User: What surface of the target does the binder cover?

Reply: The target is a bacterial cyclic nucleotide-binding domain-containing protein. The binder lays two helices across a largely hydrophobic helical face and the neighbouring loops. Every structure and binding effect described here is computed, not measured.

User: The target sequence is MVRKVLSILGQLSDTDVEWIVQHGHQFHCAAGQILIRAGQRPSMLYFLLEGAVLVTLPTGAELARLGVGEILGEMSLVDKQAPTANVTATQPTIFLAVEQDKLHAKMEQDALFAAHMYRAIACFLSMRMRSTISNLGFGKAEQTLDDEIELDEEILDKLHLAGARFERMLAVLR

The starting binder is SSEEDEFEKLMEELDEEVRQARKLVKAMRKLMKKTDDEELKEYLRNTISTLEKLFELMEEVKKQ

The predicted pose of the binder on its target:
Amino acid sequence: MVRKVLSILGQLSDTDVEWIVQHGHQFHCAAGQILIRAGQRPSMLYFLLEGAVLVTLPTGAELARLGVGEILGEMSLVDKQAPTANVTATQPTIFLAVEQDKLHAKMEQDALFAAHMYRAIACFLSMRMRSTISNLGFGKAEQTLDDEIELDEEILDKLHLAGARFERMLAVLR
Amino acid sequence: SSEEDEFEKLMEELDEEVRQARKLVKAMRKLMKKTDDEELKEYLRNTISTLEKLFELMEEVKKQ
């Protein structure tokens, strides 16, 4: 949970975060509320600030449980596809929601912002997929990667920086 | 300049993210071949499509 938050916020500059917070708004889901329905493209990109969601196939099969720091709606932002899974809040959950049209416009006019966003989405989606593959029991790829993962100074710097940016996001939203 | 160095570092980080994500694409393709769950296959196919589009967008940013 904390590492996922730090991964996302560590990929974005203070200026990027300020823009996202300025152009977004809080969005609240009650427990059991569906945030994203399979087959329906969301108009928003969501940053999970507090709470948890469950990702399920239409048949009800569980794919993932996601917590603070997760991004939702990124596939339709990047690839204009309708989602193939449902996303449901499992408890009272708070998101920062940003219109995808505003994000597209910003990314077209600001290459540095776009690069940071693409990097964050790629990192986040990769982490989610490693977790999904491991949870489905099809291989040991995540275990192998975990055995080779070491903390270094760059990772520690990102952890420190991401913490400060997260606190600023919360302060502005309050 | 330090701005050019910072941009070059960002481009190198983008390349590393692409390289790691391509490993996951291979793993997802293997998973698709091992499962009979058509809804899981569609979820994985969409994820691969999104990642491949993301690779294209990251390459376009480098050209700017």

The first step makes Asn46Gln and Thr50Ile in the binder's second helix. Asn46 hydrogen-bonds to target Gln81, and Thr50 touches target Met75, Val78 and Asp79. What happens?

Reply: Predicted binding is weaker, so the starting design stays as the baseline, the best so far. Gln46 adds hydrogen bonds to target Ala82 and Thr84, and Ile50 keeps the same neighbours, but binder Ser49 loses its bond to target Asp79. Bulkier side chains may unsettle this polar edge.

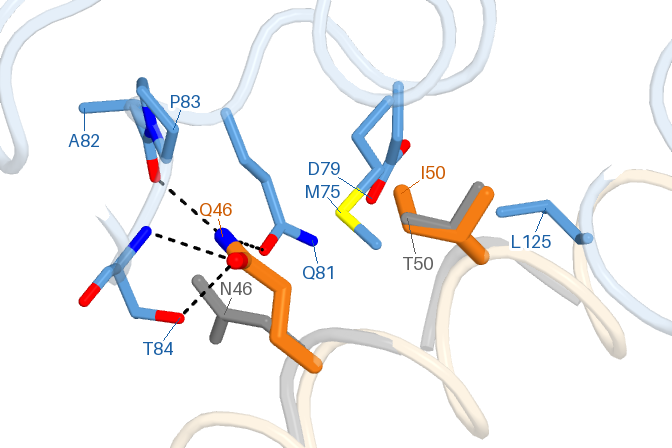
Asn46Gln and Thr50Ile near target Met75, Asp79, Gln81 and Thr84, with old side chains gray, new ones orange and target residues blue. Here and below, any dashes link polar atoms that lie close in one sampled model; a bond that most other predictions lack is treated as absent in the text.

User: What about Glu13Leu with Leu51Val? Glu13, in the first helix, forms a salt bridge with target Arg119, and Leu51 rests on target Leu125.

Reply: Predicted binding is about the same, and neither is kept. The binder sits differently, with Leu13 at target Thr132 and Val51 grazing target Ala122, so this says little about the original contacts.

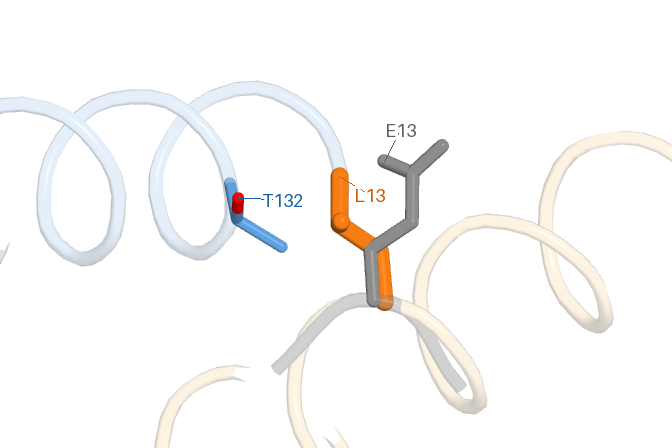
Glu13Leu beside target Thr132, with the old binder laid onto the new pose.

User: And Leu31Val with Glu42Asp? The old residues touch target Phe138 and Thr84, respectively.

Reply: Expected affinity hardly moves, so the baseline stands. Val31 meets target Ile133 and Phe138, while Asp42 almost loses Thr84. Both positions seem to tolerate shortening.

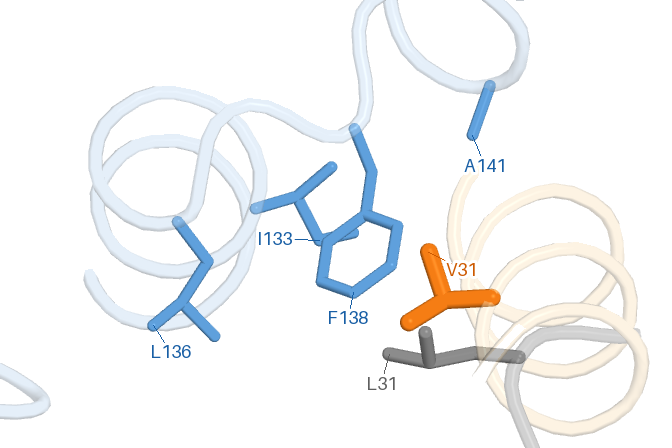
Leu31Val among target Ile133, Leu136 and Phe138.

User: Next come Glu42Lys and Leu51Tyr, replacing the residues against target Thr84 and Leu125.

Reply: The pair is predicted to boost binding and becomes the baseline. Lys42 still touches Thr84. Tyr51 keeps Leu125 and hydrogen-bonds to target Ser126, although binder Glu39 loses its bonds to target Thr59. A ring tipped with a hydroxyl plausibly suits this mixed surface, but either mutation could contribute.

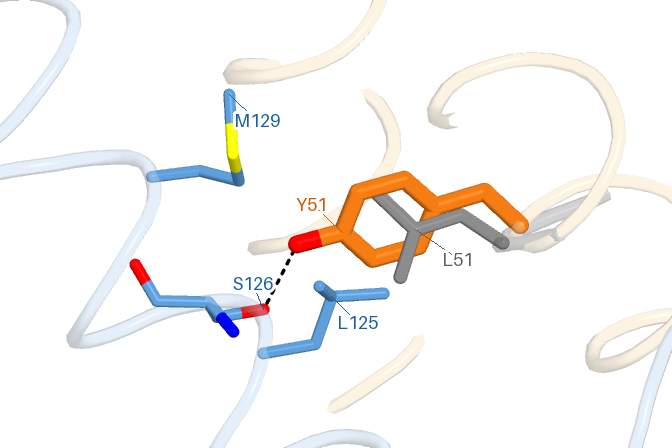
Leu51Tyr near target Leu125, Ser126 and Met129.

User: What follows from Tyr51Leu with Met58Tyr? Tyr51 has that Ser126 bond, and Met58 lies against target Tyr118.

Reply: The variant scores far below the baseline and is dropped. The model cannot place it reliably, so there are no contacts to interpret. Leucine at 51 docked in the starting design, which casts suspicion on the bulk of Tyr58.

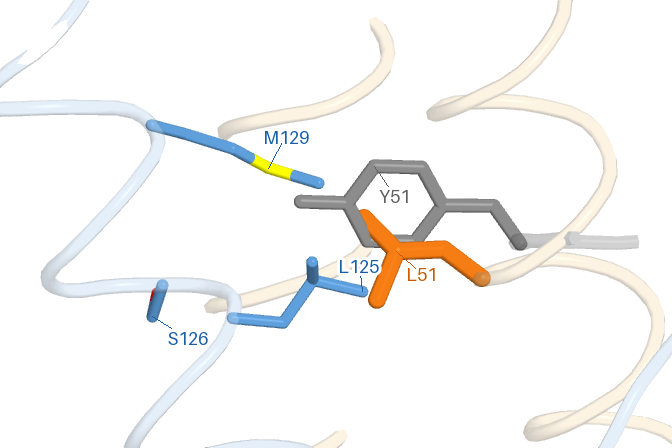
Tyr51Leu near target Leu125, Ser126 and Met129.

User: Now Met28Phe and Ser49Gln. Met28 touches target Met129 and Ile133, while Ser49 hydrogen-bonds to target Asp79 and Gln81.

Reply: These are expected to reduce affinity sharply and are discarded. Phe28 adds target Thr132, but Gln49 loses serine's bonds, and binder Tyr43 leaves target Met129. The ring may displace its neighbours, or glutamine may be too long for those bonds.

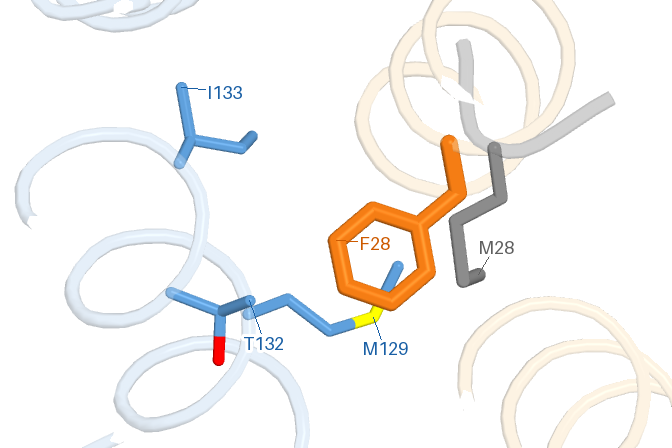
Met28Phe against target Met129, Thr132 and Ile133.

User: How about Ala21Gln with Glu39Ala? Ala21 just brushes target Ser126, and Glu39 lies along the target's Leu57, Pro58 and Thr59 loop.

Reply: By the model, this design is much less likely to bind, so it is set aside. Ala39 retains only target Leu57. Gln21 bonds to target Ala122 and Ser126, while binder Tyr51 loses its bond to the Ser126 side chain, suggesting competition for the same spot.

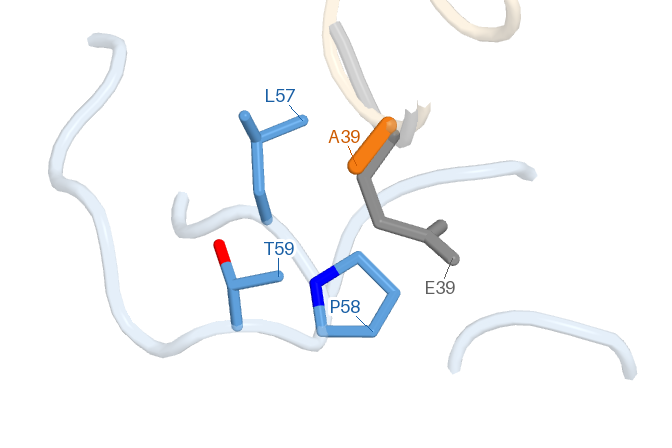
Glu39Ala beside target Leu57, Pro58 and Thr59.

User: Then Tyr43Val and Leu54His? Tyr43 nestles among target Leu57, Leu63, Thr84, Ala85 and Met129, and Leu54 among target Val78, Tyr118 and Ala122.

Reply: Predicted binding is far weaker, and the baseline holds. No dependable arrangement emerges. Valine probably leaves one hydrophobic pocket underfilled while histidine brings polarity into the other.

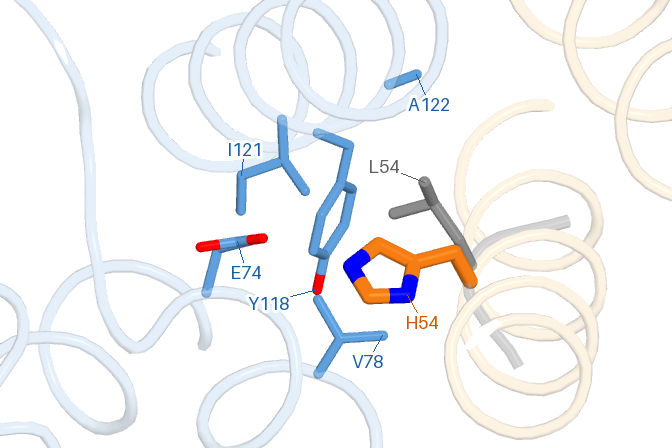
Leu54His near target Val78, Tyr118, Ile121 and Ala122, with the variant laid onto the earlier pose.

User: What do Phe7Met and Glu39Thr do? Phe7 skims target Leu112, and Glu39 lines the target's Thr59 loop.

Reply: They score level with the baseline and are not adopted. Met7 is just as distant from Leu112, and Thr39 keeps the loop contacts, so a negative charge seems unnecessary there.

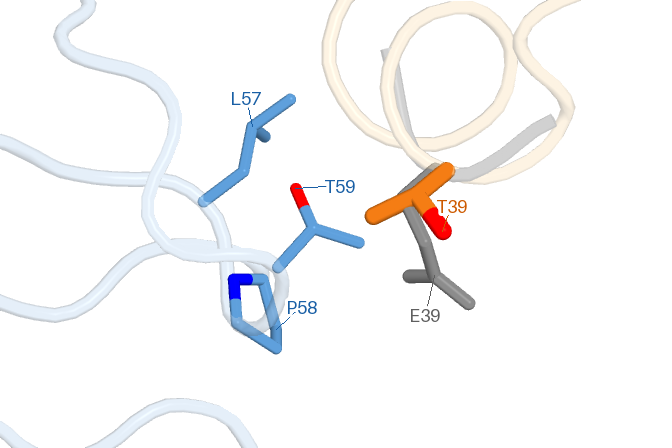
Glu39Thr by target Leu57, Pro58 and Thr59, with the old binder laid onto the new pose.

User: And Glu39Lys with Met58Val, changing the residues on that loop and on target Tyr118?

Reply: Again predicted binding holds steady, as does the baseline. Lys39 touches only target Leu57, as Ala39 did, which points toward Gln21 as the earlier problem. Val58 withdraws from Tyr118, but binder Leu14 and Val61 meet it, perhaps compensating.

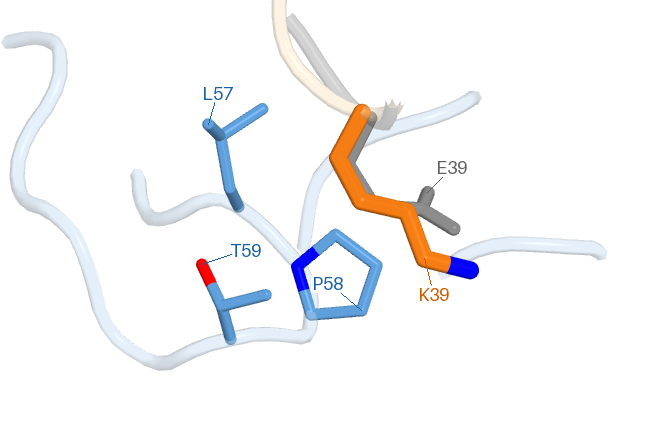
Glu39Lys near target Leu57, Pro58 and Thr59.

User: The next step is Lys53Ile with Leu57Ile. Lys53 touches target Val78 and Asp79, and binder Leu57 touches target Tyr118.

Reply: This is predicted to diminish binding greatly and is not kept. Both isoleucines keep the same partners, so those contacts don't explain it. Branching near the backbone may fit the helix poorly, and a positive charge near Asp79 is gone.

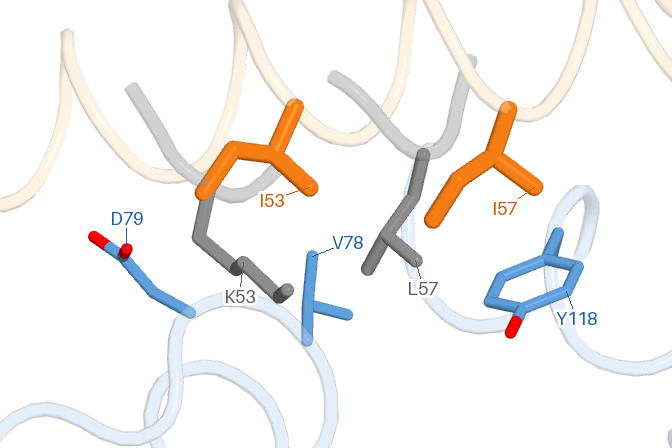
Lys53Ile and Leu57Ile against target Val78, Asp79 and Tyr118.

User: What about Phe7Trp with Leu24Val? Phe7 hardly reaches target Leu112, while Leu24 touches target Ser126 and Arg130.

Reply: Predicted binding is stronger, and this becomes the baseline. Trp7 spreads over target Ala111, Leu112 and Ala115, and Val24 keeps leucine's partners. Binder Gln20 now bonds to target Arg130, and binder Met58 reaches target Ala122. The larger ring may fill a gap while the smaller valine lets the helix settle.

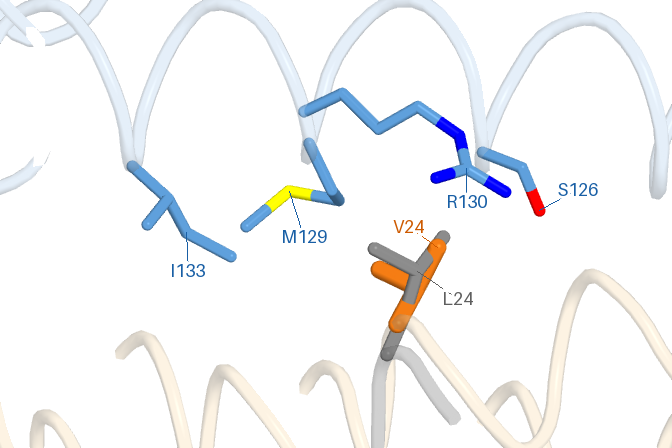
Leu24Val near target Ser126, Met129, Arg130 and Ile133.

User: Suppose Val24Leu comes with Tyr51Leu. Val24 sits on target Ser126 and Arg130, and Tyr51 bonds to target Ser126 and the Leu125 backbone.

Reply: The design scores below the baseline, so valine and tyrosine stay. Leu24 keeps its neighbours, but Leu51 cannot make tyrosine's bonds, and binder Gln20 loses target Arg130. At least one replaced residue appears to matter, even with Trp7 present.

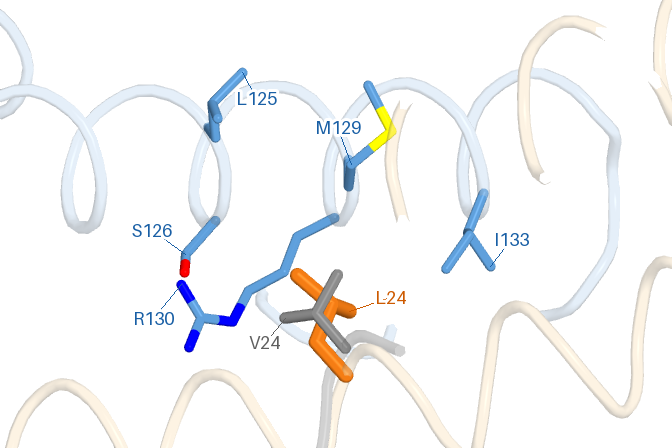
Val24Leu near target Ser126, Met129 and Arg130.

User: And Thr50Val with Met58Ala? Thr50 contacts target Met75 and Val78, and Met58 contacts target Tyr118 and Ala122.

Reply: Expected affinity is essentially unchanged, and neither is adopted. Val50, similar in shape to threonine, keeps those contacts and adds target Asp79. Ala58 only grazes Tyr118, which binder Leu14 now touches, so methionine seems dispensable.

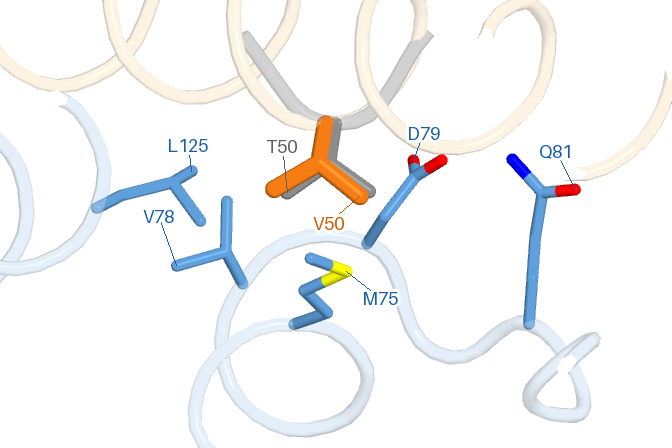
Thr50Val beside target Met75, Val78 and Asp79.

User: Next are Leu54Tyr and Leu57Ile. Leu54 sits among target Val78, Tyr118, Ile121 and Ala122, and binder Leu57 leans on Tyr118.

Reply: The model makes this variant far less likely to bind, so the baseline remains. Tyr54 bonds to the Tyr118 backbone but loses Val78 and Ile121, suggesting it cannot fit the pocket. Ile57 still touches Tyr118, but as it was also in an earlier steep drop, it may share the blame.

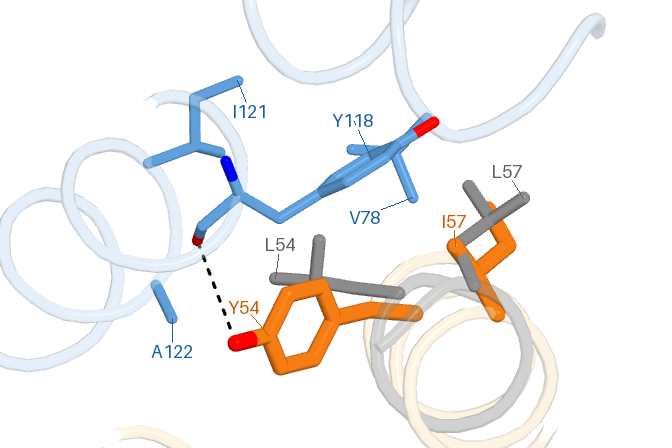
Leu54Tyr and Leu57Ile near target Val78, Tyr118, Ile121 and Ala122.

User: How do Leu14Asn and Tyr51Trp fare? Leu14 touches target Arg119, and Tyr51 bonds to target Leu125 and Ser126.

Reply: They are expected to reduce affinity steeply and are dropped. Asn14 still meets Arg119, and Trp51 touches both of tyrosine's partners without hydrogen-bonding. Losing the hydroxyl, or putting a polar residue at a hydrophobic position, could each be costly.

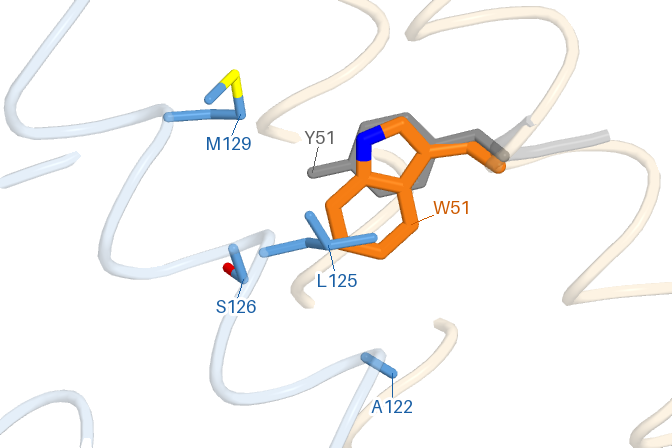
Tyr51Trp near target Ala122, Leu125, Ser126 and Met129.

User: What about Lys53Gln and Gln64Asp? Lys53 lies on target Val78 and Asp79, and Gln64, at the binder's tip, on target Ala111.

Reply: Predicted binding is much the same, leaving the baseline in place. Gln53 retains only Asp79, and Asp64 still touches Ala111. Lysine's charge seems inessential, making it a poor explanation for the drop with paired isoleucines.

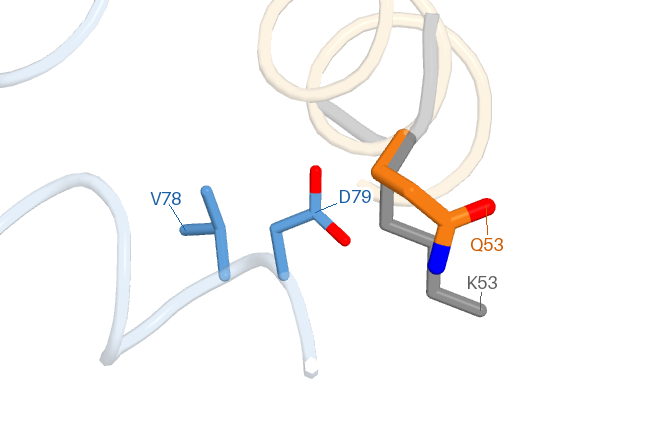
Lys53Gln beside target Val78 and Asp79.

User: And Lys42His with Met58Val? Lys42 touches target Thr84, and Met58 spans target Tyr118 and Ala122.

Reply: The pair scores about even with the baseline and is not kept. His42 holds Thr84, and Val58 keeps only Tyr118. Tolerance at 42 hints that Tyr51 supplied the gain it shared with Lys42.

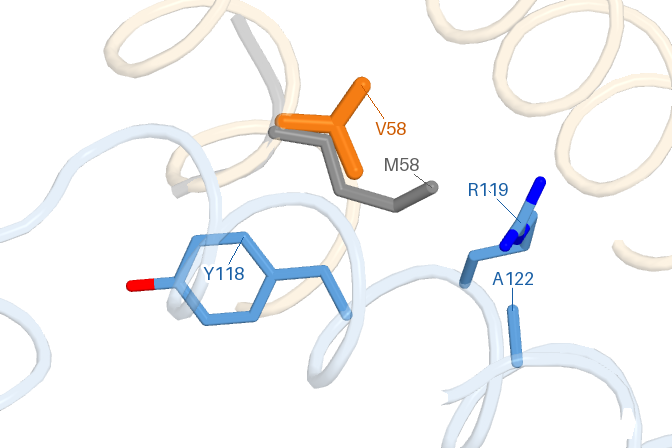
Met58Val near target Tyr118, Arg119 and Ala122.

User: What happens with Lys34Phe and Leu57Phe? Lys34 brushes target Phe138, and binder Leu57 rests on target Tyr118.

Reply: No clear change in affinity is predicted, so the baseline stays. Phe34 finds no stable partner. Phe57 keeps Tyr118 and reaches target Val78 as binder Lys53 leaves it, possibly an even trade.

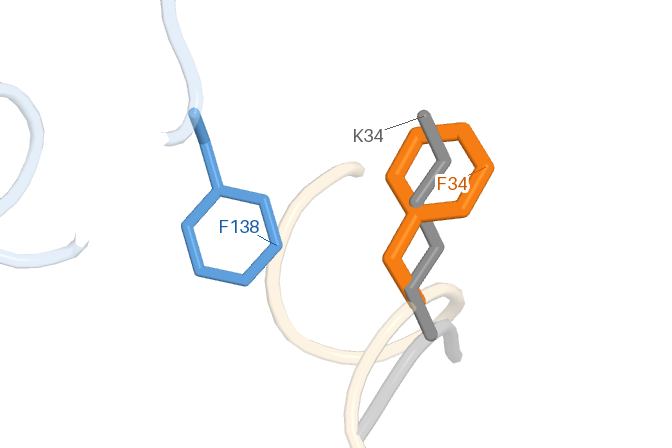
Lys34Phe near target Phe138.

User: Which design is best overall?

Reply: The one carrying Phe7Trp, Leu24Val, Glu42Lys and Leu51Tyr. It is confidently modelled, and its predicted binding is far stronger than the starting design's. Its sequence is SSEEDEWEKLMEELDEEVRQARKVVKAMRKLMKKTDDEELKKYLRNTISTYEKLFELMEEVKKQ

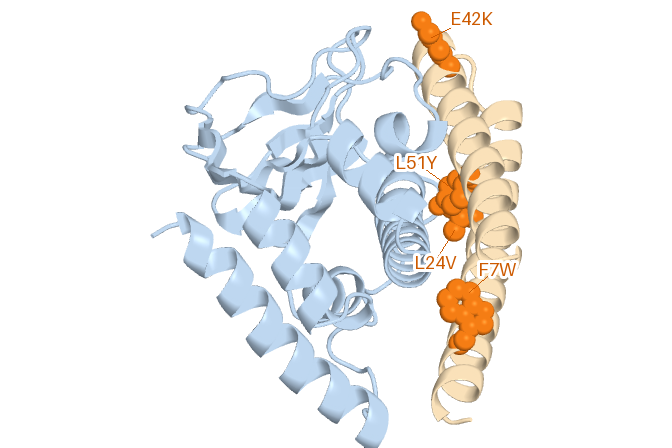
The final complex, target pale blue and binder pale orange, with side chains that differ from the start as orange spheres.

User: So what does this target want from a binder?

Reply: The predictions favor a snug hydrophobic core, though paired mutations leave individual credit uncertain. That means binder Tyr43 in the pocket by target Leu63 and Met129, Leu54 between target Val78 and Ile121, and Tyr51 bonding to target Ser126. They also favor a large ring at binder position 7 over target Leu112, valine at 24, and short polar residues at 46 and 49 facing target Gln81 and Asp79.

Binder positions 39 and 42 appear flexible, and 58 tolerates smaller residues. The predictions argue against extra bulk at 21, 28 and 58, polar residues at 14 and 54, tryptophan at 51, and isoleucine at 57, where leucine or phenylalanine fits. New hydrogen bonds appear to help little when they displace existing ones or spoil the core's fit.